Side-chain changes in a minibinder against the BAZ1B bromodomain

The target is the bromodomain of tyrosine-protein kinase BAZ1B from Xenopus laevis.

Target sequence: RRQNQEFQKCEEILAKLIKYRFSWPFREPFNADEIEDYTKVVTTPMDFQTMQSKCSCGSYQTVQEFLNDLKLVFGNTELYYEAGSSQLSCLEKTEQCARDLLGKH

Starting binder sequence: PPPPRPGESPAEQRERLARRLERSAYFFSLGVRIALRSVRDAADDDDEHHHRQAVRSARLLILAALASFAADVRQIPRDLRRVDQ

Predicted starting complex, target first:
Amino acid sequence: RRQNQEFQKCEEILAKLIKYRFSWPFREPFNADEIEDYTKVVTTPMDFQTMQSKCSCGSYQTVQEFLNDLKLVFGNTELYYEAGSSQLSCLEKTEQCARDLLGKH
Amino acid sequence: PPPPRPGESPAEQRERLARRLERSAYFFSLGVRIALRSVRDAADDDDEHHHRQAVRSARLLILAALASFAADVRQIPRDLRRVDQ
């Protein structure tokens, strides 16, 4: 019962992150043409749409699993993209947005 | 740990590794705070079964988060030595 309330908050935070202007690099998984090169560097791809599906299907057994996926989105981006890229700029803004939302949680 | 990126300066690599550790520390502390809040809320409800379940869940969450954080910390000392060489 308490876990259902925490998952509702996670879903709300995720919905706000998807709508956040600078989250566009993290909203969707890499397409089939790009995924092979991406997975040479990133072992476990993750994105906000995949996380949203996992929430809807009940795949998260704990809030920690949700937090681990969110950490993956940000960590993968920093691993893959070079300094000065638009994606790292978006990461800085989107991670701060996420931390602000999680701090209210 | 992954190899240094082509064209990345030692200073840039150190900053990137520090950000990864700081991120790991943030999510570890957040997970602990959520777990402890759930235990406190369950204690306030006077439901003994709910309280025991919350404590058990908090134990598992904190142990998993600690293992992940410890792995990240182990990488930082090694990576710093490599960058300084």

Nothing here is measured: every structure and every effect on binding comes from a prediction model.

1. Our model estimates that R23Y greatly diminishes binding relative to the starting design, our first incumbent. In binder helix 1, Arg23 lies against target Lys71, Phe74 and Glu95 and forms salt bridges with Glu78 and Glu95, despite the like charge of target Arg99 nearby. With tyrosine, the binder cannot be placed reliably. A neutral, rigid ring presumably cannot replace a long cation reaching between acidic side chains.

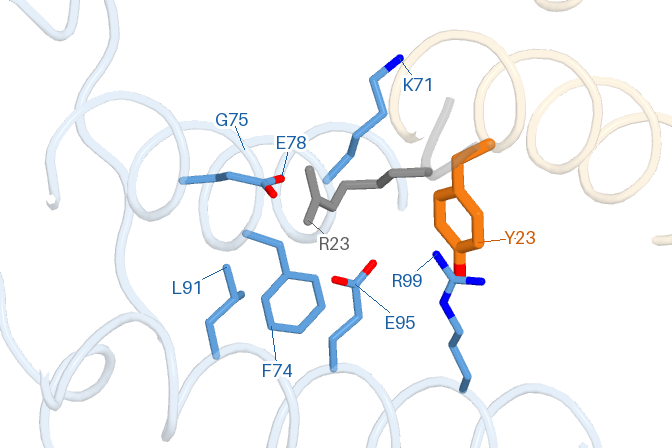
R23Y laid onto the earlier pose, with the old side chain gray, the new one orange, and target residues, including Phe74, Glu78 and Glu95, blue. The close-ups each come from a single predicted structure, whose polar contacts are dashed; a bond that most other predictions lack is treated as absent in the text.

2. The binder bearing R37S is predicted to stick about as well as the incumbent, which stays. Arg37 in binder helix 1 hydrogen-bonds to the backbone of target His105, whereas serine touches and hydrogen-bonds to target Lys9. Binder Ser38 gains contacts with target Gln5 and Glu6, while losses include the salt bridge from binder Glu22 to target Arg99. These shifts may cancel.

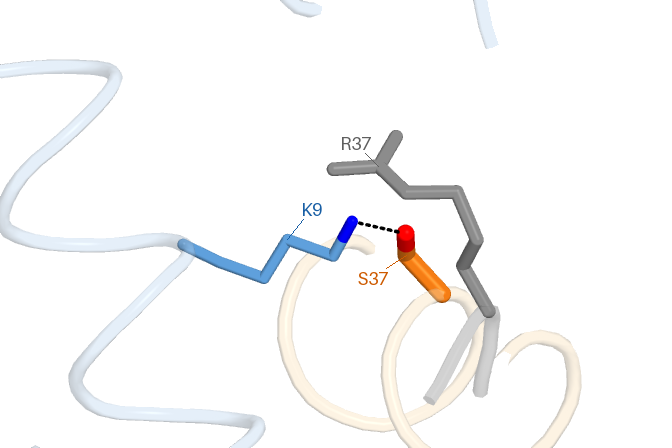
R37S beside target Lys9, with the old binder laid onto the new pose.

3. The short version for S24Y+S68G: predicted worse binding, so neither change is kept. In binder helix 1, Ser24 only grazes target Lys71, while tyrosine rests against it. In helix 2, glycine removes the hydrogen bond from Ser68 to that lysine. Glycine may loosen the helix, or tyrosine may crowd the interface, but this variant cannot separate the two.

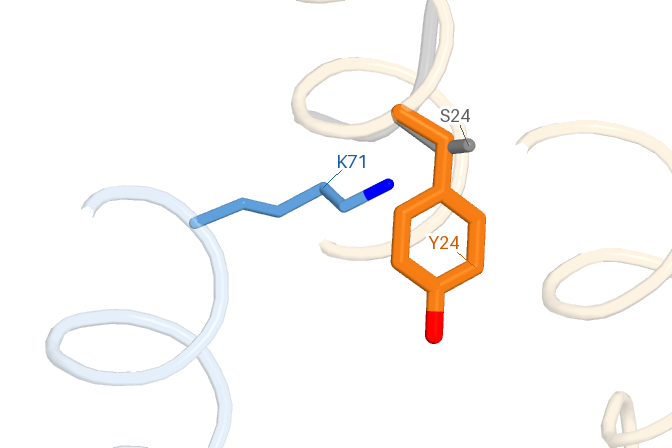
S24Y beside target Lys71.

4. The model estimates that R23K sharply weakens binding, and the incumbent stays. Lysine keeps the positive charge, yet no dependable complex emerges. Charge alone therefore seems insufficient: arginine's broad guanidinium group can probably span target Glu78 and Glu95 in a way that lysine's amine cannot.

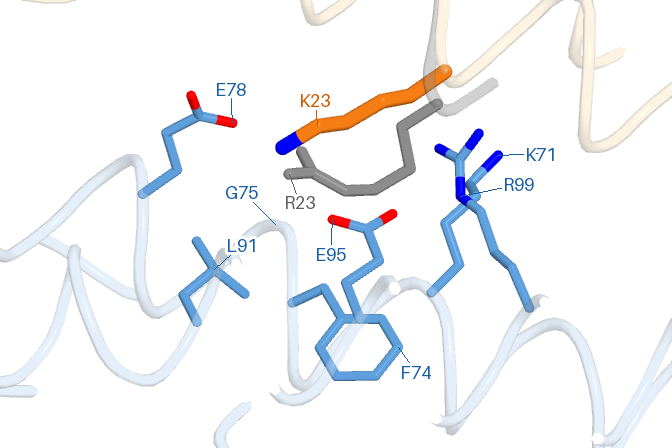
R23K laid onto the earlier pose, near target Phe74, Glu78 and Glu95.

5. The binder bearing L30I+A64L is predicted to hold the target better than the incumbent, and replaces it. In binder helix 1, Ile30 keeps leucine's contacts with target Leu67 and Leu102. In helix 2, Ala64 has no lasting contact, but Leu64 reaches target Thr62 and Gln64. Binder Phe27 also gains target Leu102 and binder Leu61 gains target Thr62, although binder Asp45 loses its salt bridge to target Arg2. Fuller packing is a plausible cause, with neither change earning the credit alone.

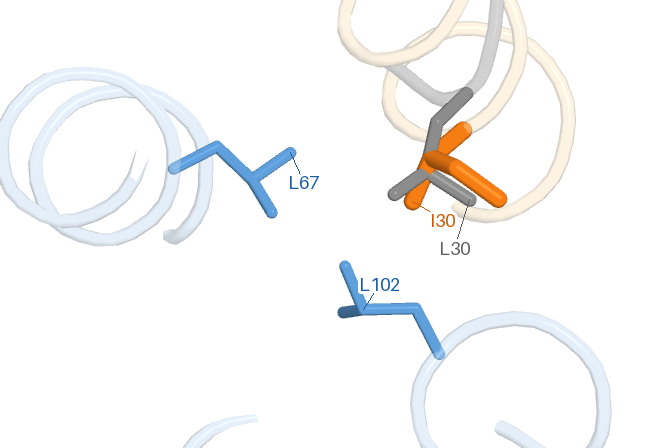
L30I with target Leu67 and Leu102.

6. In short, S24V+F27H is expected to bind far worse and is dropped. Binder Phe27, in helix 1, nestles among target Leu67, Leu70, Lys71, Phe74 and Leu102, while binder Ser24 just brushes Lys71. The variant has no trustworthy placement. A smaller, more polar ring probably suits this greasy patch poorly, though valine may contribute to the loss.

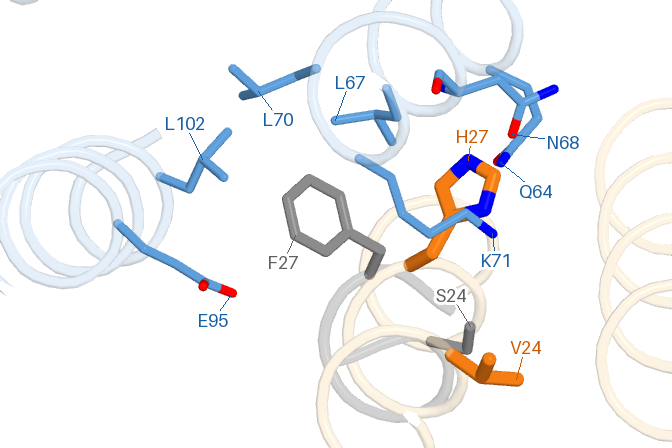
S24V+F27H laid onto the earlier pose, near target Leu67, Leu70, Lys71 and Leu102.

7. By the model's estimate, R23Q greatly reduces binding, so arginine remains. Again the binder finds no convincing position. Glutamine can donate hydrogen bonds, but it is shorter and uncharged, which suggests that polarity cannot substitute for the salt bridges to target Glu78 and Glu95.

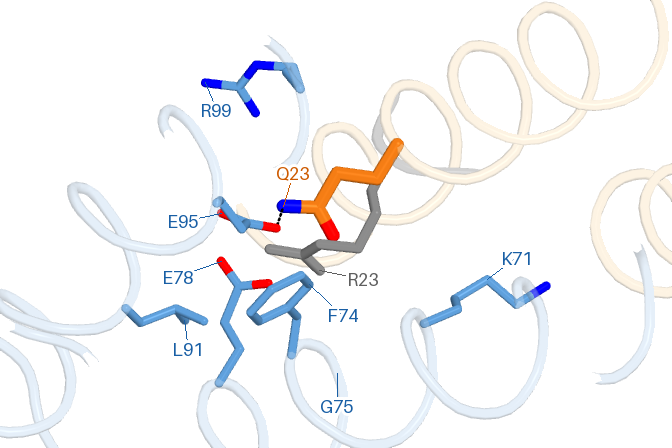
R23Q with target Lys71, Phe74, Glu78 and Glu95.

8. With S68M, the binder is expected to stick about as well as the incumbent, and the change is not kept. Binder Ser68 hydrogen-bonds to target Asn68 and Lys71 in the incumbent; methionine instead lies along target Gln64, Glu65 and Asn68. Among other shifts, binder Gly31 gains a backbone hydrogen bond to target Gln64, and binder Ile30 loses target Leu102. The new contacts apparently compensate for the old.

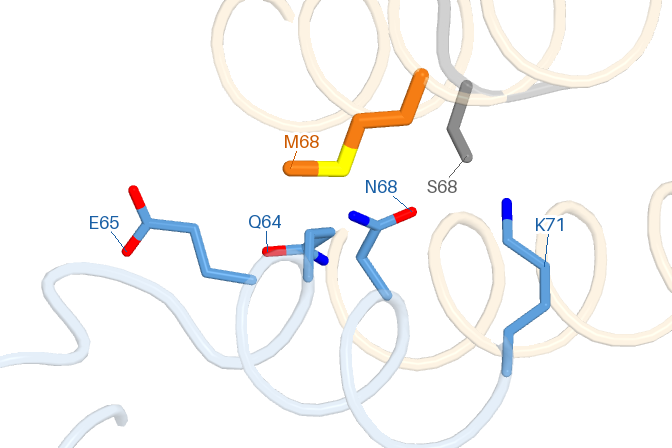
S68M with target Gln64, Glu65, Asn68 and Lys71.

9. The short version for F27A+I30V: much worse predicted binding, and the incumbent stands. Both binder side chains shrink, and both leave the patch around target Leu67 and Leu102. The binder docks differently, with Ala27 against target Trp24 and Gln87, and Val30 skimming target Glu28. Too little hydrophobic bulk may remain to hold the original arrangement.

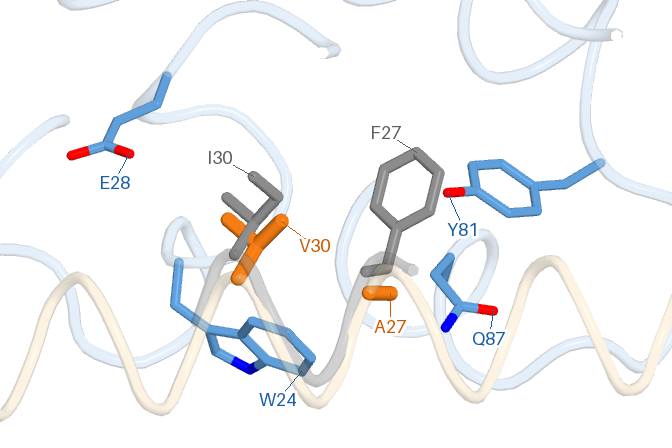
F27A+I30V near target Trp24, Glu28, Tyr81 and Gln87, with the old binder laid onto the new pose.

10. Our model estimates that E22P+I34Q severely weakens binding, so both changes are discarded. In the incumbent's helix 1, Glu22 pairs with target Arg99, and Ile34 contacts target Glu6, Val63 and His105. The variant sits differently: its Pro22 hardly reaches target Ile35, while its Gln34 meets target Trp24 and hydrogen-bonds to Arg27 and Glu28. Proline may distort the helix, and glutamine may spoil nonpolar packing; either could be responsible.

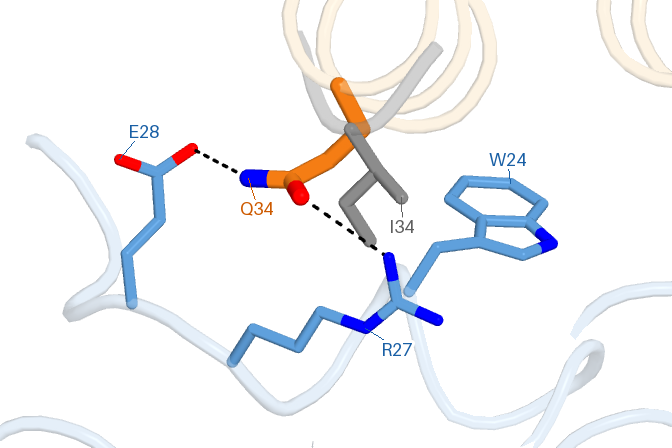
I34Q near target Trp24, Arg27 and Glu28, with the old binder laid onto the new pose.

11. The binder bearing R33D is predicted to bind about as well as the incumbent, which is retained. Arg33 in binder helix 1 hydrogen-bonds to the backbone of target Gly103, whereas aspartate has no persistent partner. Contacts also shift around Pro2 and Pro4 in the binder's opening loop. Tolerance of a charge reversal suggests that this hydrogen bond contributes little.

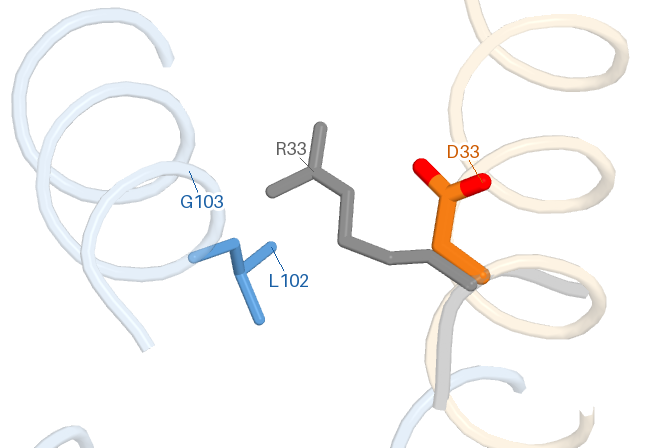
R33D with target Leu102 and Gly103.

12. In brief, P77L is predicted to improve binding, and this variant becomes the incumbent. Neither proline nor leucine at this position in binder helix 2 makes sustained contact with the target. Elsewhere, binder Arg37 now rests against target His105, but the contacts do not really explain the gain. Replacing proline may steady the helix by restoring a backbone hydrogen bond donor.

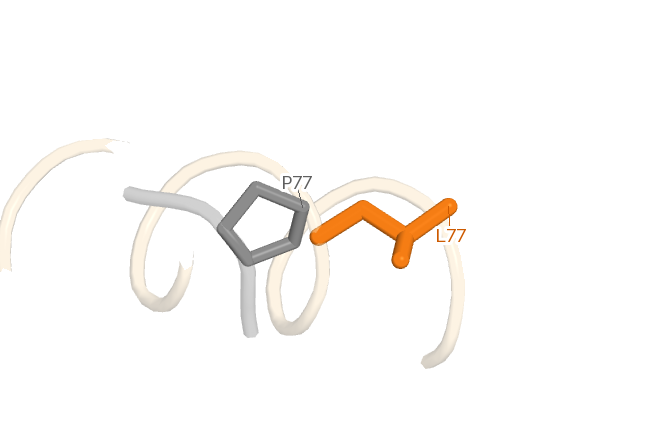
P77L, with no target residue close enough to be drawn.

13. The model estimates that Y26S+R37N leaves binding about unchanged, and the pair is not carried forward. Binder Tyr26, in helix 1, leans on target Arg99 and hydrogen-bonds to its backbone. Binder Arg37 does likewise with target His105 and forms a salt bridge with target Glu6. Their replacements scarcely reach the target, and binder Glu22 loses its bridge to Arg99. These contacts seem dispensable, perhaps because binder Arg23 and Arg37 also no longer face the like charges of target Arg99 and Lys9.

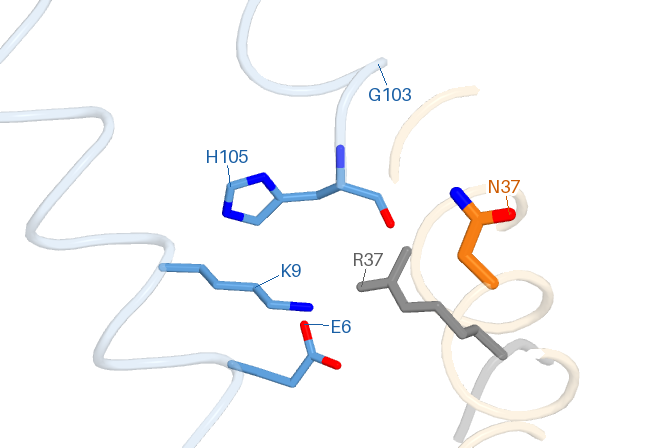
R37N with target Glu6, Lys9, Gly103 and His105.

14. The binder bearing F27N is expected to stick less well than the incumbent, so phenylalanine stays. Its contacts around target Leu67, Leu70 and Phe74 disappear as the binder relocates, with Asn27 touching target Trp24 and Gln87 and hydrogen-bonding to Tyr81. As a single change, this supports the inference that the original site needs a large nonpolar group at binder position 27.

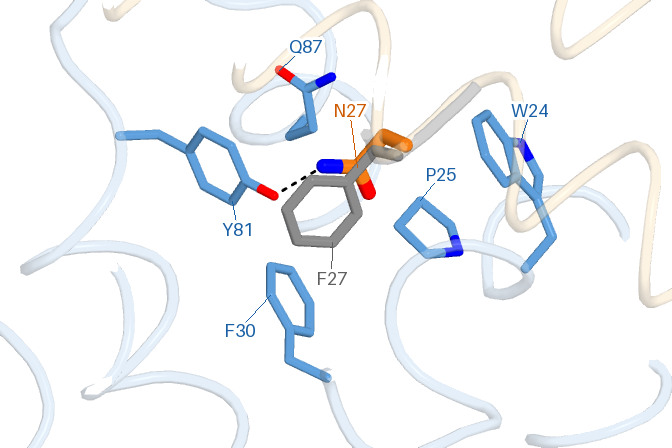
F27N near target Trp24, Tyr81 and Gln87, with the old binder laid onto the new pose.

15. The short version for I34V: no real change is predicted, and the incumbent remains. Binder Ile34 touches target Glu6; valine keeps that contact and adds target Val63, while binder Arg37 stops leaning on target His105. Both side chains are nonpolar and beta-branched, so the smaller one apparently does the same job.

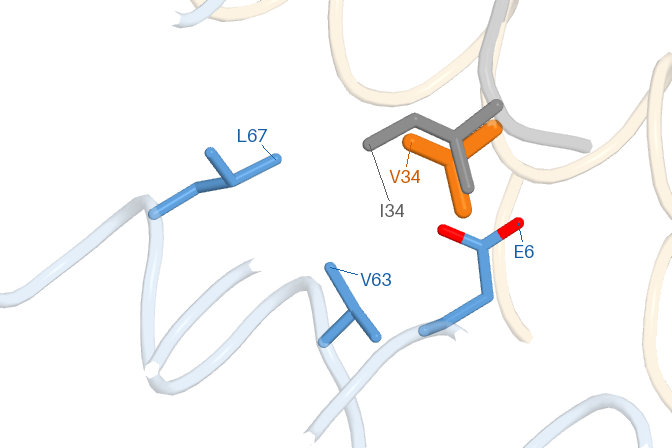
I34V with target Glu6, Val63 and Leu67.

16. Our model estimates that S68E makes little difference to binding, so serine stays. The hydrogen bonds from binder Ser68 to target Asn68 and Lys71 give way to packing against both and a salt bridge with Lys71. An added charge pair need not help, possibly because it only repays the lost hydrogen bonds and the cost of shedding water.

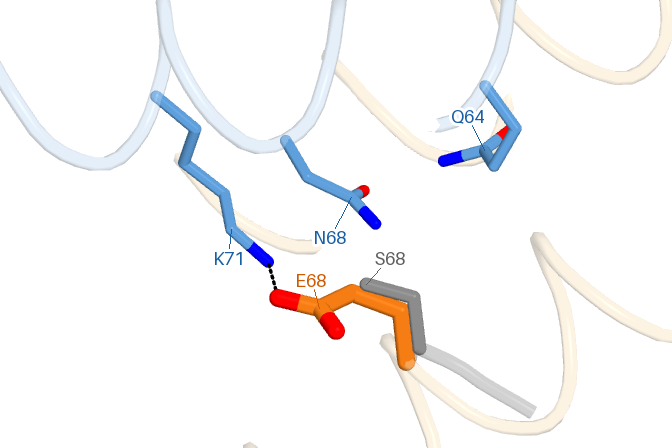
S68E with target Gln64, Asn68 and Lys71.

17. The binder bearing R23M+L64R is predicted to stick far worse than the incumbent and is set aside. Methionine cannot reproduce the salt bridges from binder Arg23 to target Glu78 and Glu95, and arginine puts a charge where binder Leu64 meets target Thr62 and Gln64. No reliable complex results. The earlier variants at position 23 suggest that losing Arg23 could suffice, so the effect of L64R remains unknown.

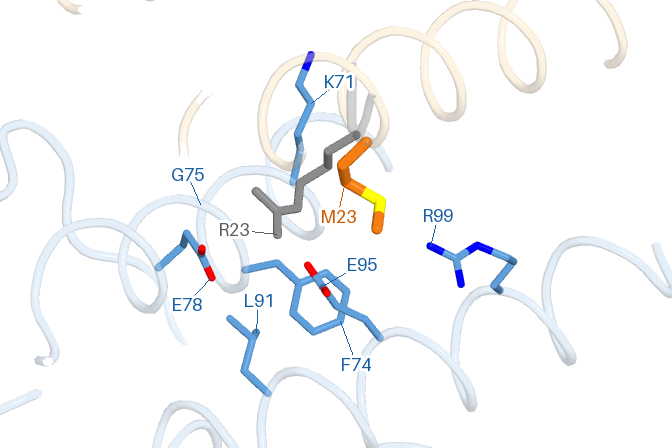
R23M with target Phe74, Glu78, Glu95 and Arg99.

18. In short, F27Q is predicted to worsen binding and is not kept. Binder position 27 again leaves the patch around target Leu67 and Phe74. In a different docking arrangement, glutamine contacts target Trp24, Pro25, Phe30 and Gln87 and hydrogen-bonds to Tyr81. Although longer than asparagine, it is presumably still too polar to stand in for the ring.

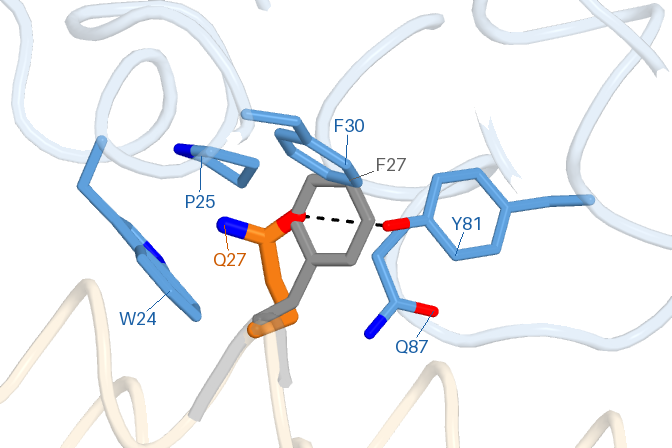
F27Q near target Trp24, Pro25, Phe30, Tyr81 and Gln87, with the old binder laid onto the new pose.

The best design of the series carries L30I+A64L+P77L. It is predicted to bind far better than the start, and its interface is modelled with confidence.

Final binder sequence: PPPPRPGESPAEQRERLARRLERSAYFFSIGVRIALRSVRDAADDDDEHHHRQAVRSARLLILLALASFAADVRQILRDLRRVDQ

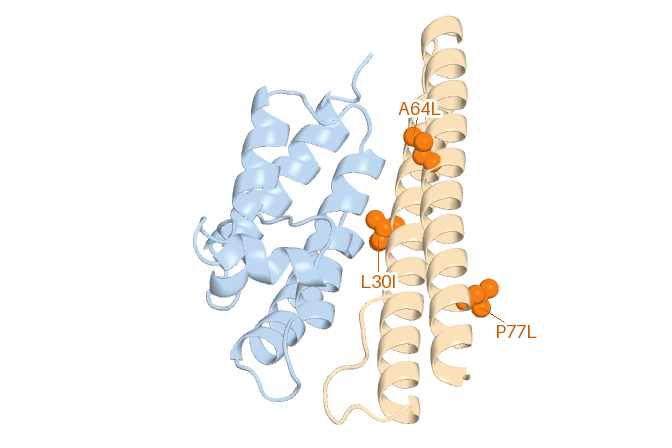
The whole final complex, with the target pale blue, the binder pale orange, and the side chains that differ from the start as orange spheres.

The predictions favor a binder anchored by Arg23 and Phe27 on helix 1. Position 23 calls for arginine, which bridges target Glu78 and Glu95; even lysine is a poor substitute. Position 27 calls for a large hydrophobic ring against target Leu67, Leu70, Phe74 and Leu102. Around these anchors, the predictions favor binder Ile30 and Leu64 as a nonpolar pair, and leucine over proline at position 77.

Binder positions 26, 33 and 37 tolerate smaller polar residues, position 34 accepts valine, and position 68 accepts methionine or glutamate, all without predicted gain. The changes to avoid are replacing Arg23 and making position 27 small or polar. Introducing proline or glycine into the helices also looks unfavorable, although that evidence comes mostly from paired changes.